Researcher: The target is a GNAT family N-acetyltransferase from Paenibacillus: MHPTEPIEPTDASEYMLTPMTERDAAEICEWRYPAPYDIYQWPAWGVAVREGRDFADPALRERHYRAVRRDGRLCGFAQWLPLVAEDGPPVVRLGLGLHPDDCGSGRGAGFAAFLARETAALHSGCVVDLEVEKDNVRAIRAYERAGFRAVDEYELPIPGRGAGFVVNMIYLPLARS

The starting design is a 77-residue minibinder: MPRFFKFKEEDVEGLDREELLRLASYLIYRKFADDPEYVSRLIKAVAREMSREELMEFLTSDDRFDIIERLEEREGR

Predicted complex (target, then binder):
Amino acid sequence: MHPTEPIEPTDASEYMLTPMTERDAAEICEWRYPAPYDIYQWPAWGVAVREGRDFADPALRERHYRAVRRDGRLCGFAQWLPLVAEDGPPVVRLGLGLHPDDCGSGRGAGFAAFLARETAALHSGCVVDLEVEKDNVRAIRAYERAGFRAVDEYELPIPGRGAGFVVNMIYLPLARS
Amino acid sequence: MPRFFKFKEEDVEGLDREELLRLASYLIYRKFADDPEYVSRLIKAVAREMSREELMEFLTSDDRFDIIERLEEREGR
């Protein structure tokens, strides 16, 4: 029994958002995904440092990245990119990645929901959005369960392939499935 | 041209006016991004003139252009 736990359901999550350390970023650089998801891999840490990638710079990493932990173990990350338009509402573009061992295990929707909620709380007044390849149907369904809804789609160059379609989705904090 | 993306009422009915306005502003910005003066005028008109109920209609409608046209007629001057 956990005497400090409330009886009613809480917002407590199995996930915890923490600062991303250099060690975390270097570890994420070693994550490997099976094709076709290998397009989401980070370059090796040495390459990232030499090329000046933002997660390799401590100030930019603190500003734009967070690590996600489950049971004290690094299990994912968030990236926050502010998309400031002169006369549009403020937007934070959410990038996210789940550890390869947890992909395909049914954890995607809960992970995305956690990050969407934390992102909206920490960037109050912003629209939280994301982009996802249209053919990644499993991810789109997970985002829908997490409270995201499609609002646009368009064609973009995709690294390692030619052009492909991307779906733009936004987070609706009160969408309950 | 892009497909119509509309929200279900159940997804937005719990939002207050400021939250609905933020979503409507996002959709306007996305739709008309290549005309920033128009986007600015339209978002200001929406913020000034649309009630919560009109914002709900805008977000859940298949034909947002008709709603914009009615708003612009009210601005009419």

How does it sit?

Modeller: All structures and effects on binding here are computed, not measured. The binder lies across several target strands and nearby loops. In its N-terminal loop, F5 covers target A150, V151 and D152, F7 lies alongside, and D11 forms a salt bridge with target R149. Its first helix sets Y26 against target V91, V127, D129 and I170, while S25 and Y29 meet the target loop around G88.

Researcher: Binder R22 touches target G125, while R30 pairs with target D152 and hydrogen-bonds to N168, close to R93. Would ordering R22L with R30K give me a better binder?

Modeller: Yes, a better one is predicted, and it becomes the baseline. L22 rests on target V127, and K30 keeps both polar links without crowding R93. Added hydrophobic contact or reduced charge repulsion could be responsible.

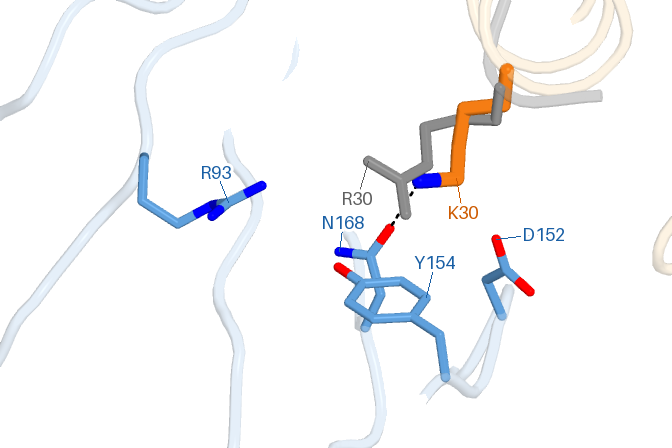
R30K near target R93, D152, Y154 and N168, with the old side chain gray, the new one orange and target residues blue. Here and below, any dashes link polar atoms that lie close in one sampled model; only those that persist from model to model count as bonds in the text.

Researcher: Binder P2 has no lasting target contact. Is the P2S mutant better than the baseline?

Modeller: Yes, it is modelled as the better binder and is carried forward. S2 hydrogen-bonds to target D152, which binder F4 now also touches. The hydroxyl probably helps anchor the N-terminus.

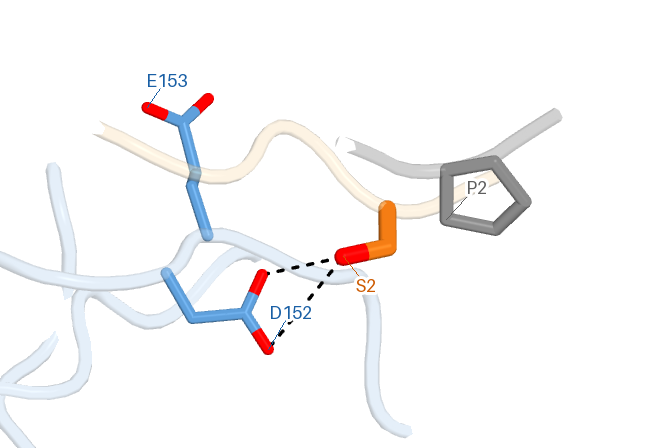
P2S near target D152 and E153, with the old binder laid onto the new pose.

Researcher: Binder F5 now spans target A150 to E153, with a backbone hydrogen bond to V151. Would F5I lose grip?

Modeller: No, its predicted grip tightens, so I5 stays. It keeps the same partners and backbone bond, while binder L22 loses target P90. These contacts don't explain the gain.

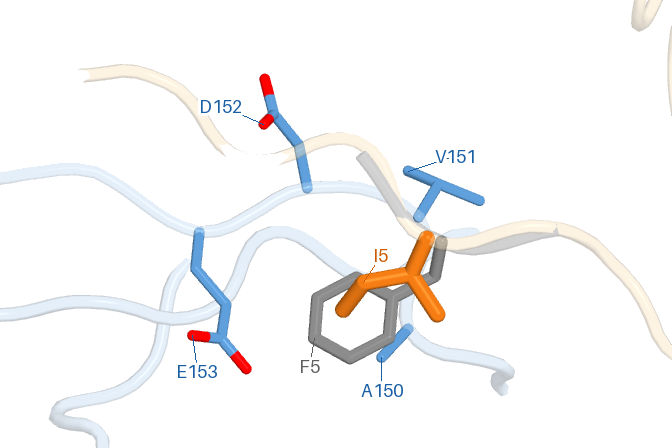
F5I beside target A150, V151, D152 and E153.

Researcher: Binder S2 bonds to target D152, and L22 rests on V127. Would ordering S2V with L22H improve the binder?

Modeller: No, this mutant is predicted to be far worse and is dropped. It cannot be placed reliably on the target. Losing serine's hydroxyl or putting polar histidine against V127 might each contribute.

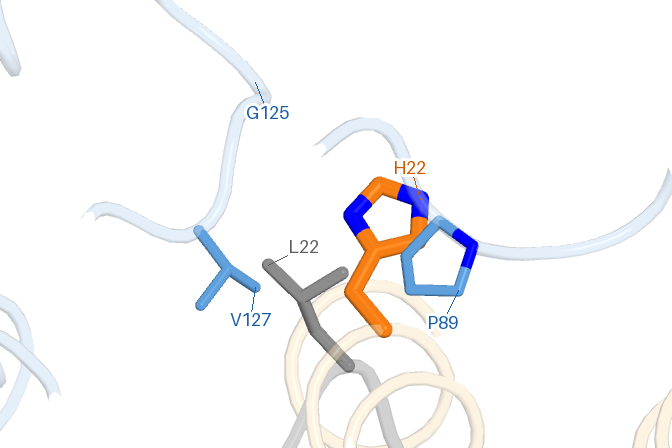
L22H with target P89, G125 and V127.

Researcher: Binder S25 lies against target P89. Is the S25I version better than the baseline?

Modeller: No, they are predicted to be on par, so serine stays. Isoleucine also meets P89, and its extra bulk finds no new partner.

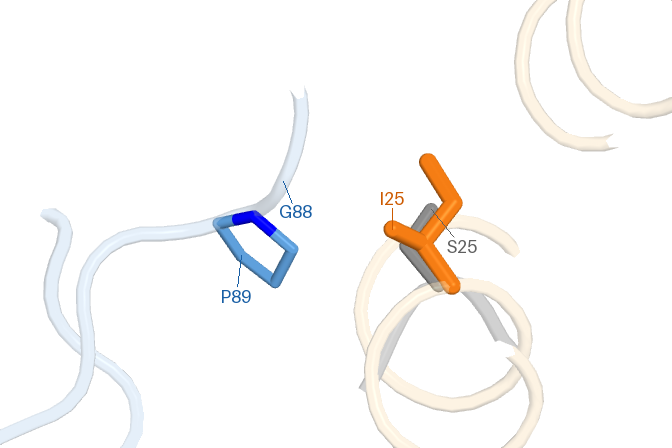
S25I beside target G88 and P89.

Researcher: Binder I5 lines the target's V151 strand, D11 pairs with R149, K30 links to D152 and N168, and S40 touches D87. Would combining I5V, D11E, K30L and S40F loosen the grip?

Modeller: Yes, the predicted grip loosens greatly, and the baseline stands. E11 and F40 keep those partners, but V5 and L30 touch only V151. Backbone bonds from binder positions 3 and 5 vanish, along with lysine's polar links. Weakened strand pairing is a plausible cause, though no single edit can be blamed.

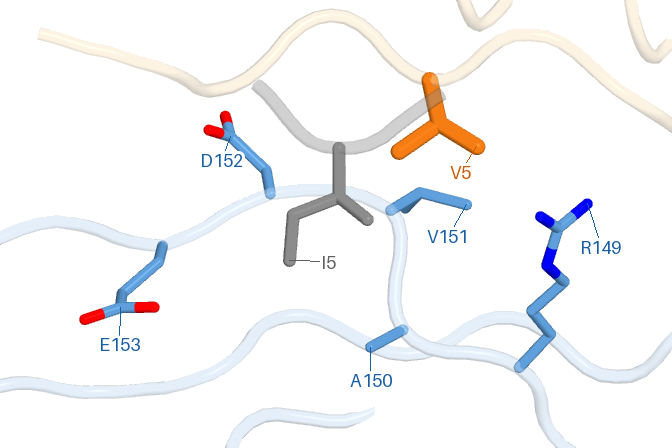
I5V along target R149 to E153.

Researcher: Binder S2 donates a hydrogen bond to target D152. Would ordering S2D give me a better binder?

Modeller: No, a far worse one is predicted, so S2 remains. D2 finds no stable partner, binder R3 loses its backbone bonds to target D152 and E153, and F4 leaves D152. That acidic patch probably repels aspartate.

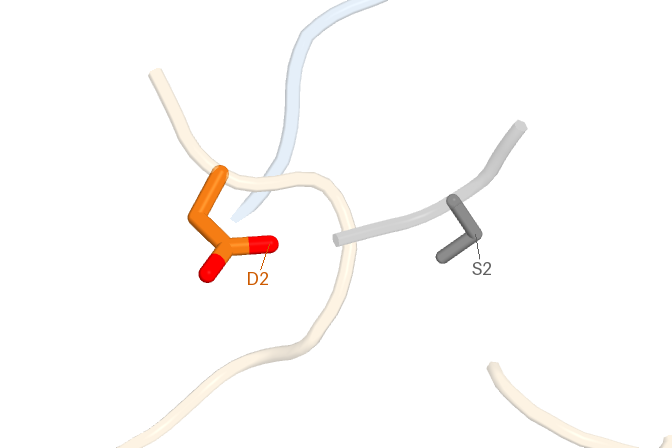
S2D, with the old binder laid onto the new pose and no target residue close enough to draw.

Researcher: Binder S25 meets target P89, and Y29 covers A85, G88 and P89. Does S25T with Y29F beat the baseline?

Modeller: No, it is modelled as a much poorer binder and is set aside. F29 keeps tyrosine's partners, but T25 only grazes P89, and binder F4 and I5 lose target D152 and E153 respectively. These modest changes don't readily explain so large a drop.

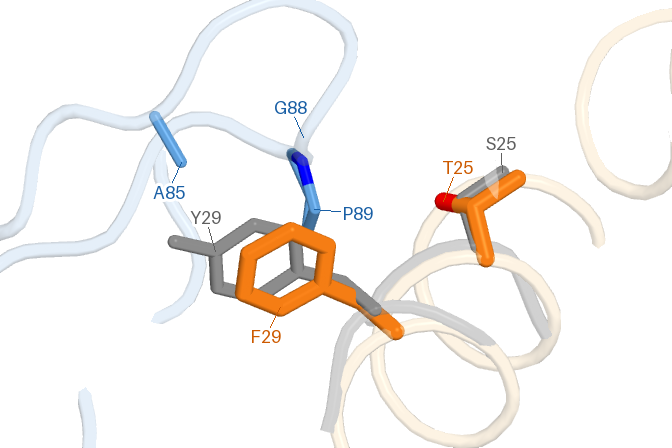
Y29F and S25T beside target A85, G88 and P89.

Researcher: Binder L15 brushes target L172 and L174, and L22 sits on V127. Would a mutant with L15Q and L22F lose grip?

Modeller: Yes, its computed grip is far looser, and neither edit is kept. Q15 contacts L174, while F22 leaves V127 and just skims target P89 and G125. The ring may fit poorly where leucine sits, although glutamine could also matter.

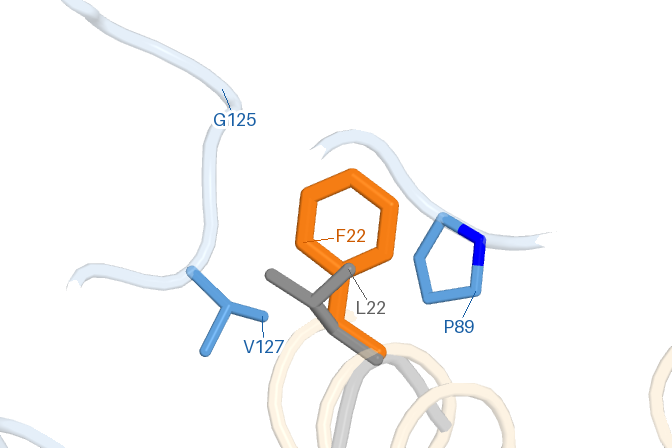
L22F near target P89, G125 and V127.

Researcher: Binder I5 spans target A150 to E153, and L27 grazes V151. Would ordering I5V with L27F get me a better binder?

Modeller: No, the prediction is a worse one, so the baseline holds. F27 leans on V151, and V5 keeps its backbone bond but touches only V151. Binder L23 also loses target L172. Both mutants containing valine here cover less of the strand, suggesting it is too small, but neither isolates it.

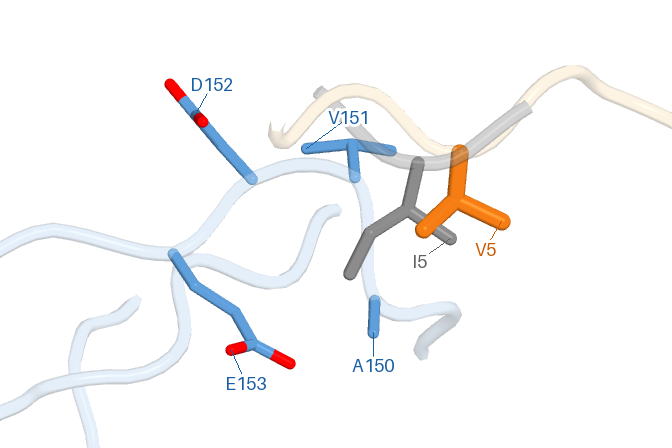
I5V beside target A150, V151, D152 and E153.

Researcher: Binder L23 contacts target L172, while R77 has no regular partner on the target. Is L23I with R77Q better than the baseline?

Modeller: Yes, it is the better predicted binder, and both edits carry forward. I23 reaches target I170 and L174, Q77 stays off the interface, and I5 loses target E153. Isoleucine's shape may suit that hydrophobic patch, though the charge removed at 77 could contribute.

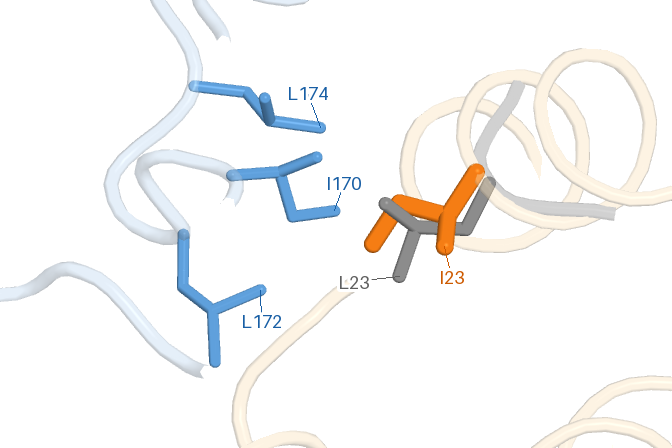
L23I with target I170, L172 and L174.

Researcher: Binder I5 lines target A150 to D152, and F7 touches R149, V151, I170 and L172. Binder D16 pairs with target R176, and S25 meets P89. Would I5H, F7Q, D16W and S25I together lose grip?

Modeller: Yes, the modelled grip loosens sharply, and the mutant is discarded. The pose shifts, with H5 touching D152, Q7 hydrogen-bonding to R149 and V151, W16 losing the salt bridge and I25 moving to target V127. Binder positions 2, 3 and 5 lose their hydrogen bonds. Replacing hydrophobic side chains with polar ones plausibly unseats the loop, but the edits can't be separated.

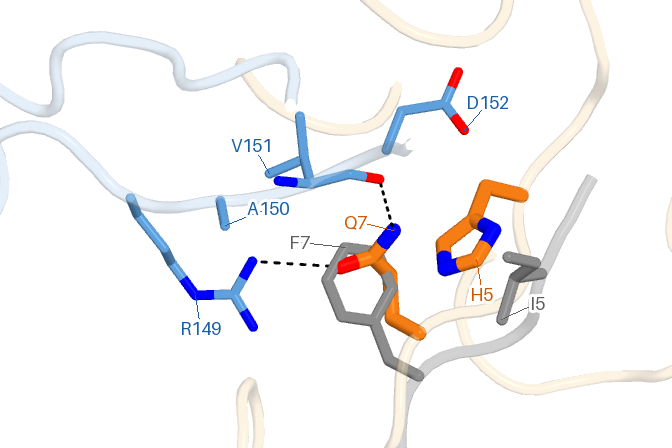
F7Q and I5H near target R149 to D152, with the old binder laid onto the new pose.

Researcher: Binder M1 skims target E153 to E155, and F7 sits among R149, V151, I170 and L172. Binder L27 meets target V151, and Y29 meets G88 and P89. Would ordering M1G, F7L, L27Y and Y29W together give me a better binder?

Modeller: Yes, a better one is expected, and it becomes the baseline. G1 and L7 make only light contact, Y27 keeps V151, and W29 spreads over target L83, P89 and V91. The larger ring may offset losses, including binder D16's salt bridge, but no mutant isolates it.

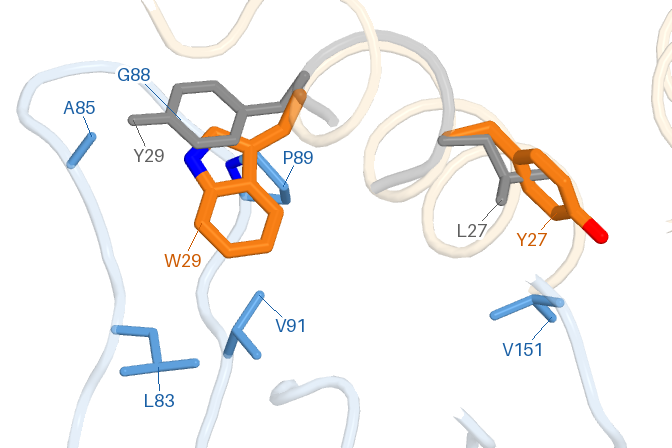
Y29W and L27Y with target L83, A85, G88, P89, V91 and V151.

Researcher: Binder F32 makes no sustained target contact. Is the F32Y version better?

Modeller: No, the two are on par in the prediction, and F32 stays. Y32 is equally unengaged, which may be why. Binder K30 gains a hydrogen bond to target Y154 without evident benefit.

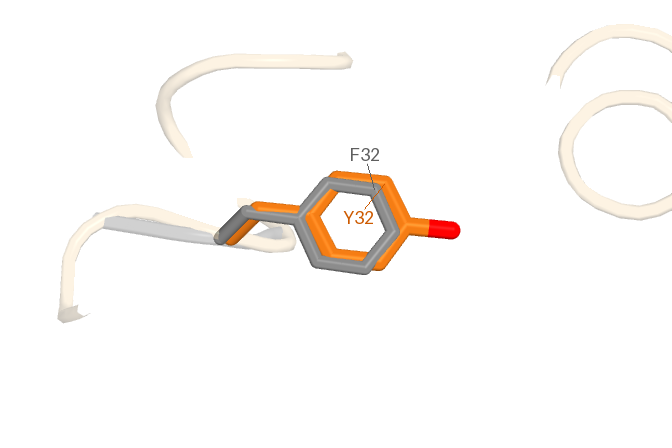
F32Y, with no target residue near enough to draw.

Researcher: Binder R3 touches target E153 and bonds through its backbone to D152 and E153, while G76 is off the interface. Would R3K with G76S lose grip?

Modeller: No, the predicted grip stays about the same, and the baseline is unchanged. K3 loses the packing against E153, S76 finds no partner, and binder W29 adds target A85. Both backbone bonds survive, suggesting they matter more than the choice of basic side chain.

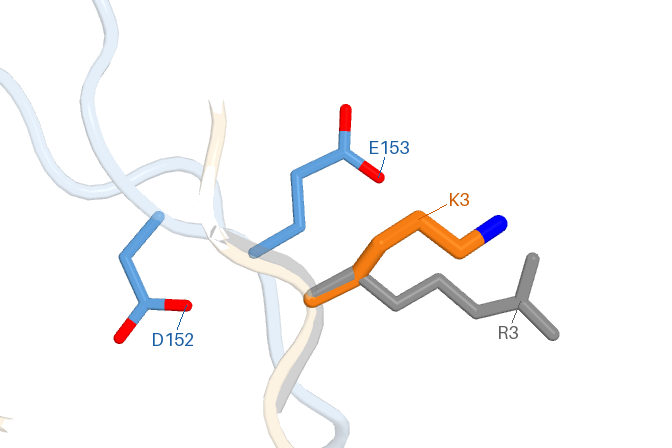
R3K beside target D152 and E153.

Researcher: Which design comes out best overall?

Modeller: The one carrying M1G, P2S, F5I, F7L, R22L, L23I, L27Y, Y29W, R30K and R77Q. Its interface is confidently modelled, and it is predicted to bind far better than the start.

Its sequence is: GSRFIKLKEEDVEGLDREELLLIASYYIWKKFADDPEYVSRLIKAVAREMSREELMEFLTSDDRFDIIERLEEREGQ

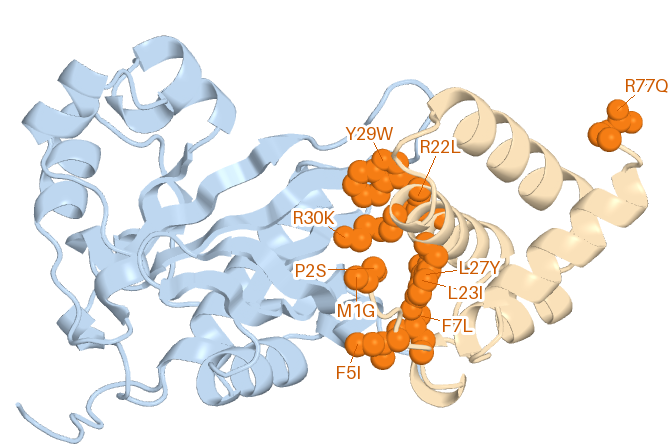
The whole final complex, with the target pale blue, the binder pale orange and side chains that differ from the start as orange spheres.

Researcher: What does this target want from a binder?

Modeller: The predictions favor an N-terminal segment paired with the target strand from A150 to E153. That means serine at binder position 2 for target D152, backbone bonds from positions 3 and 5, and isoleucine at 5. Binder D11 and K30 supply opposite charges for target R149 and D152.

On the binder's helix, they favor aliphatic side chains at 22 and 23 against target V127, I170 and L172, and aromatics at 27 for V151 and at 29 for L83, P89 and V91. Those preferences, like lysine at 30, come from combined edits. Binder Y26 sits centrally and hydrogen-bonds to target D129 and N168, but is never varied.

The clearest thing to avoid is negative charge at binder position 2. With less certainty, the predictions also disfavor valine at 2 or 5, polar residues at 5 and 7, rings at 22, and leucine in place of the charge at 30.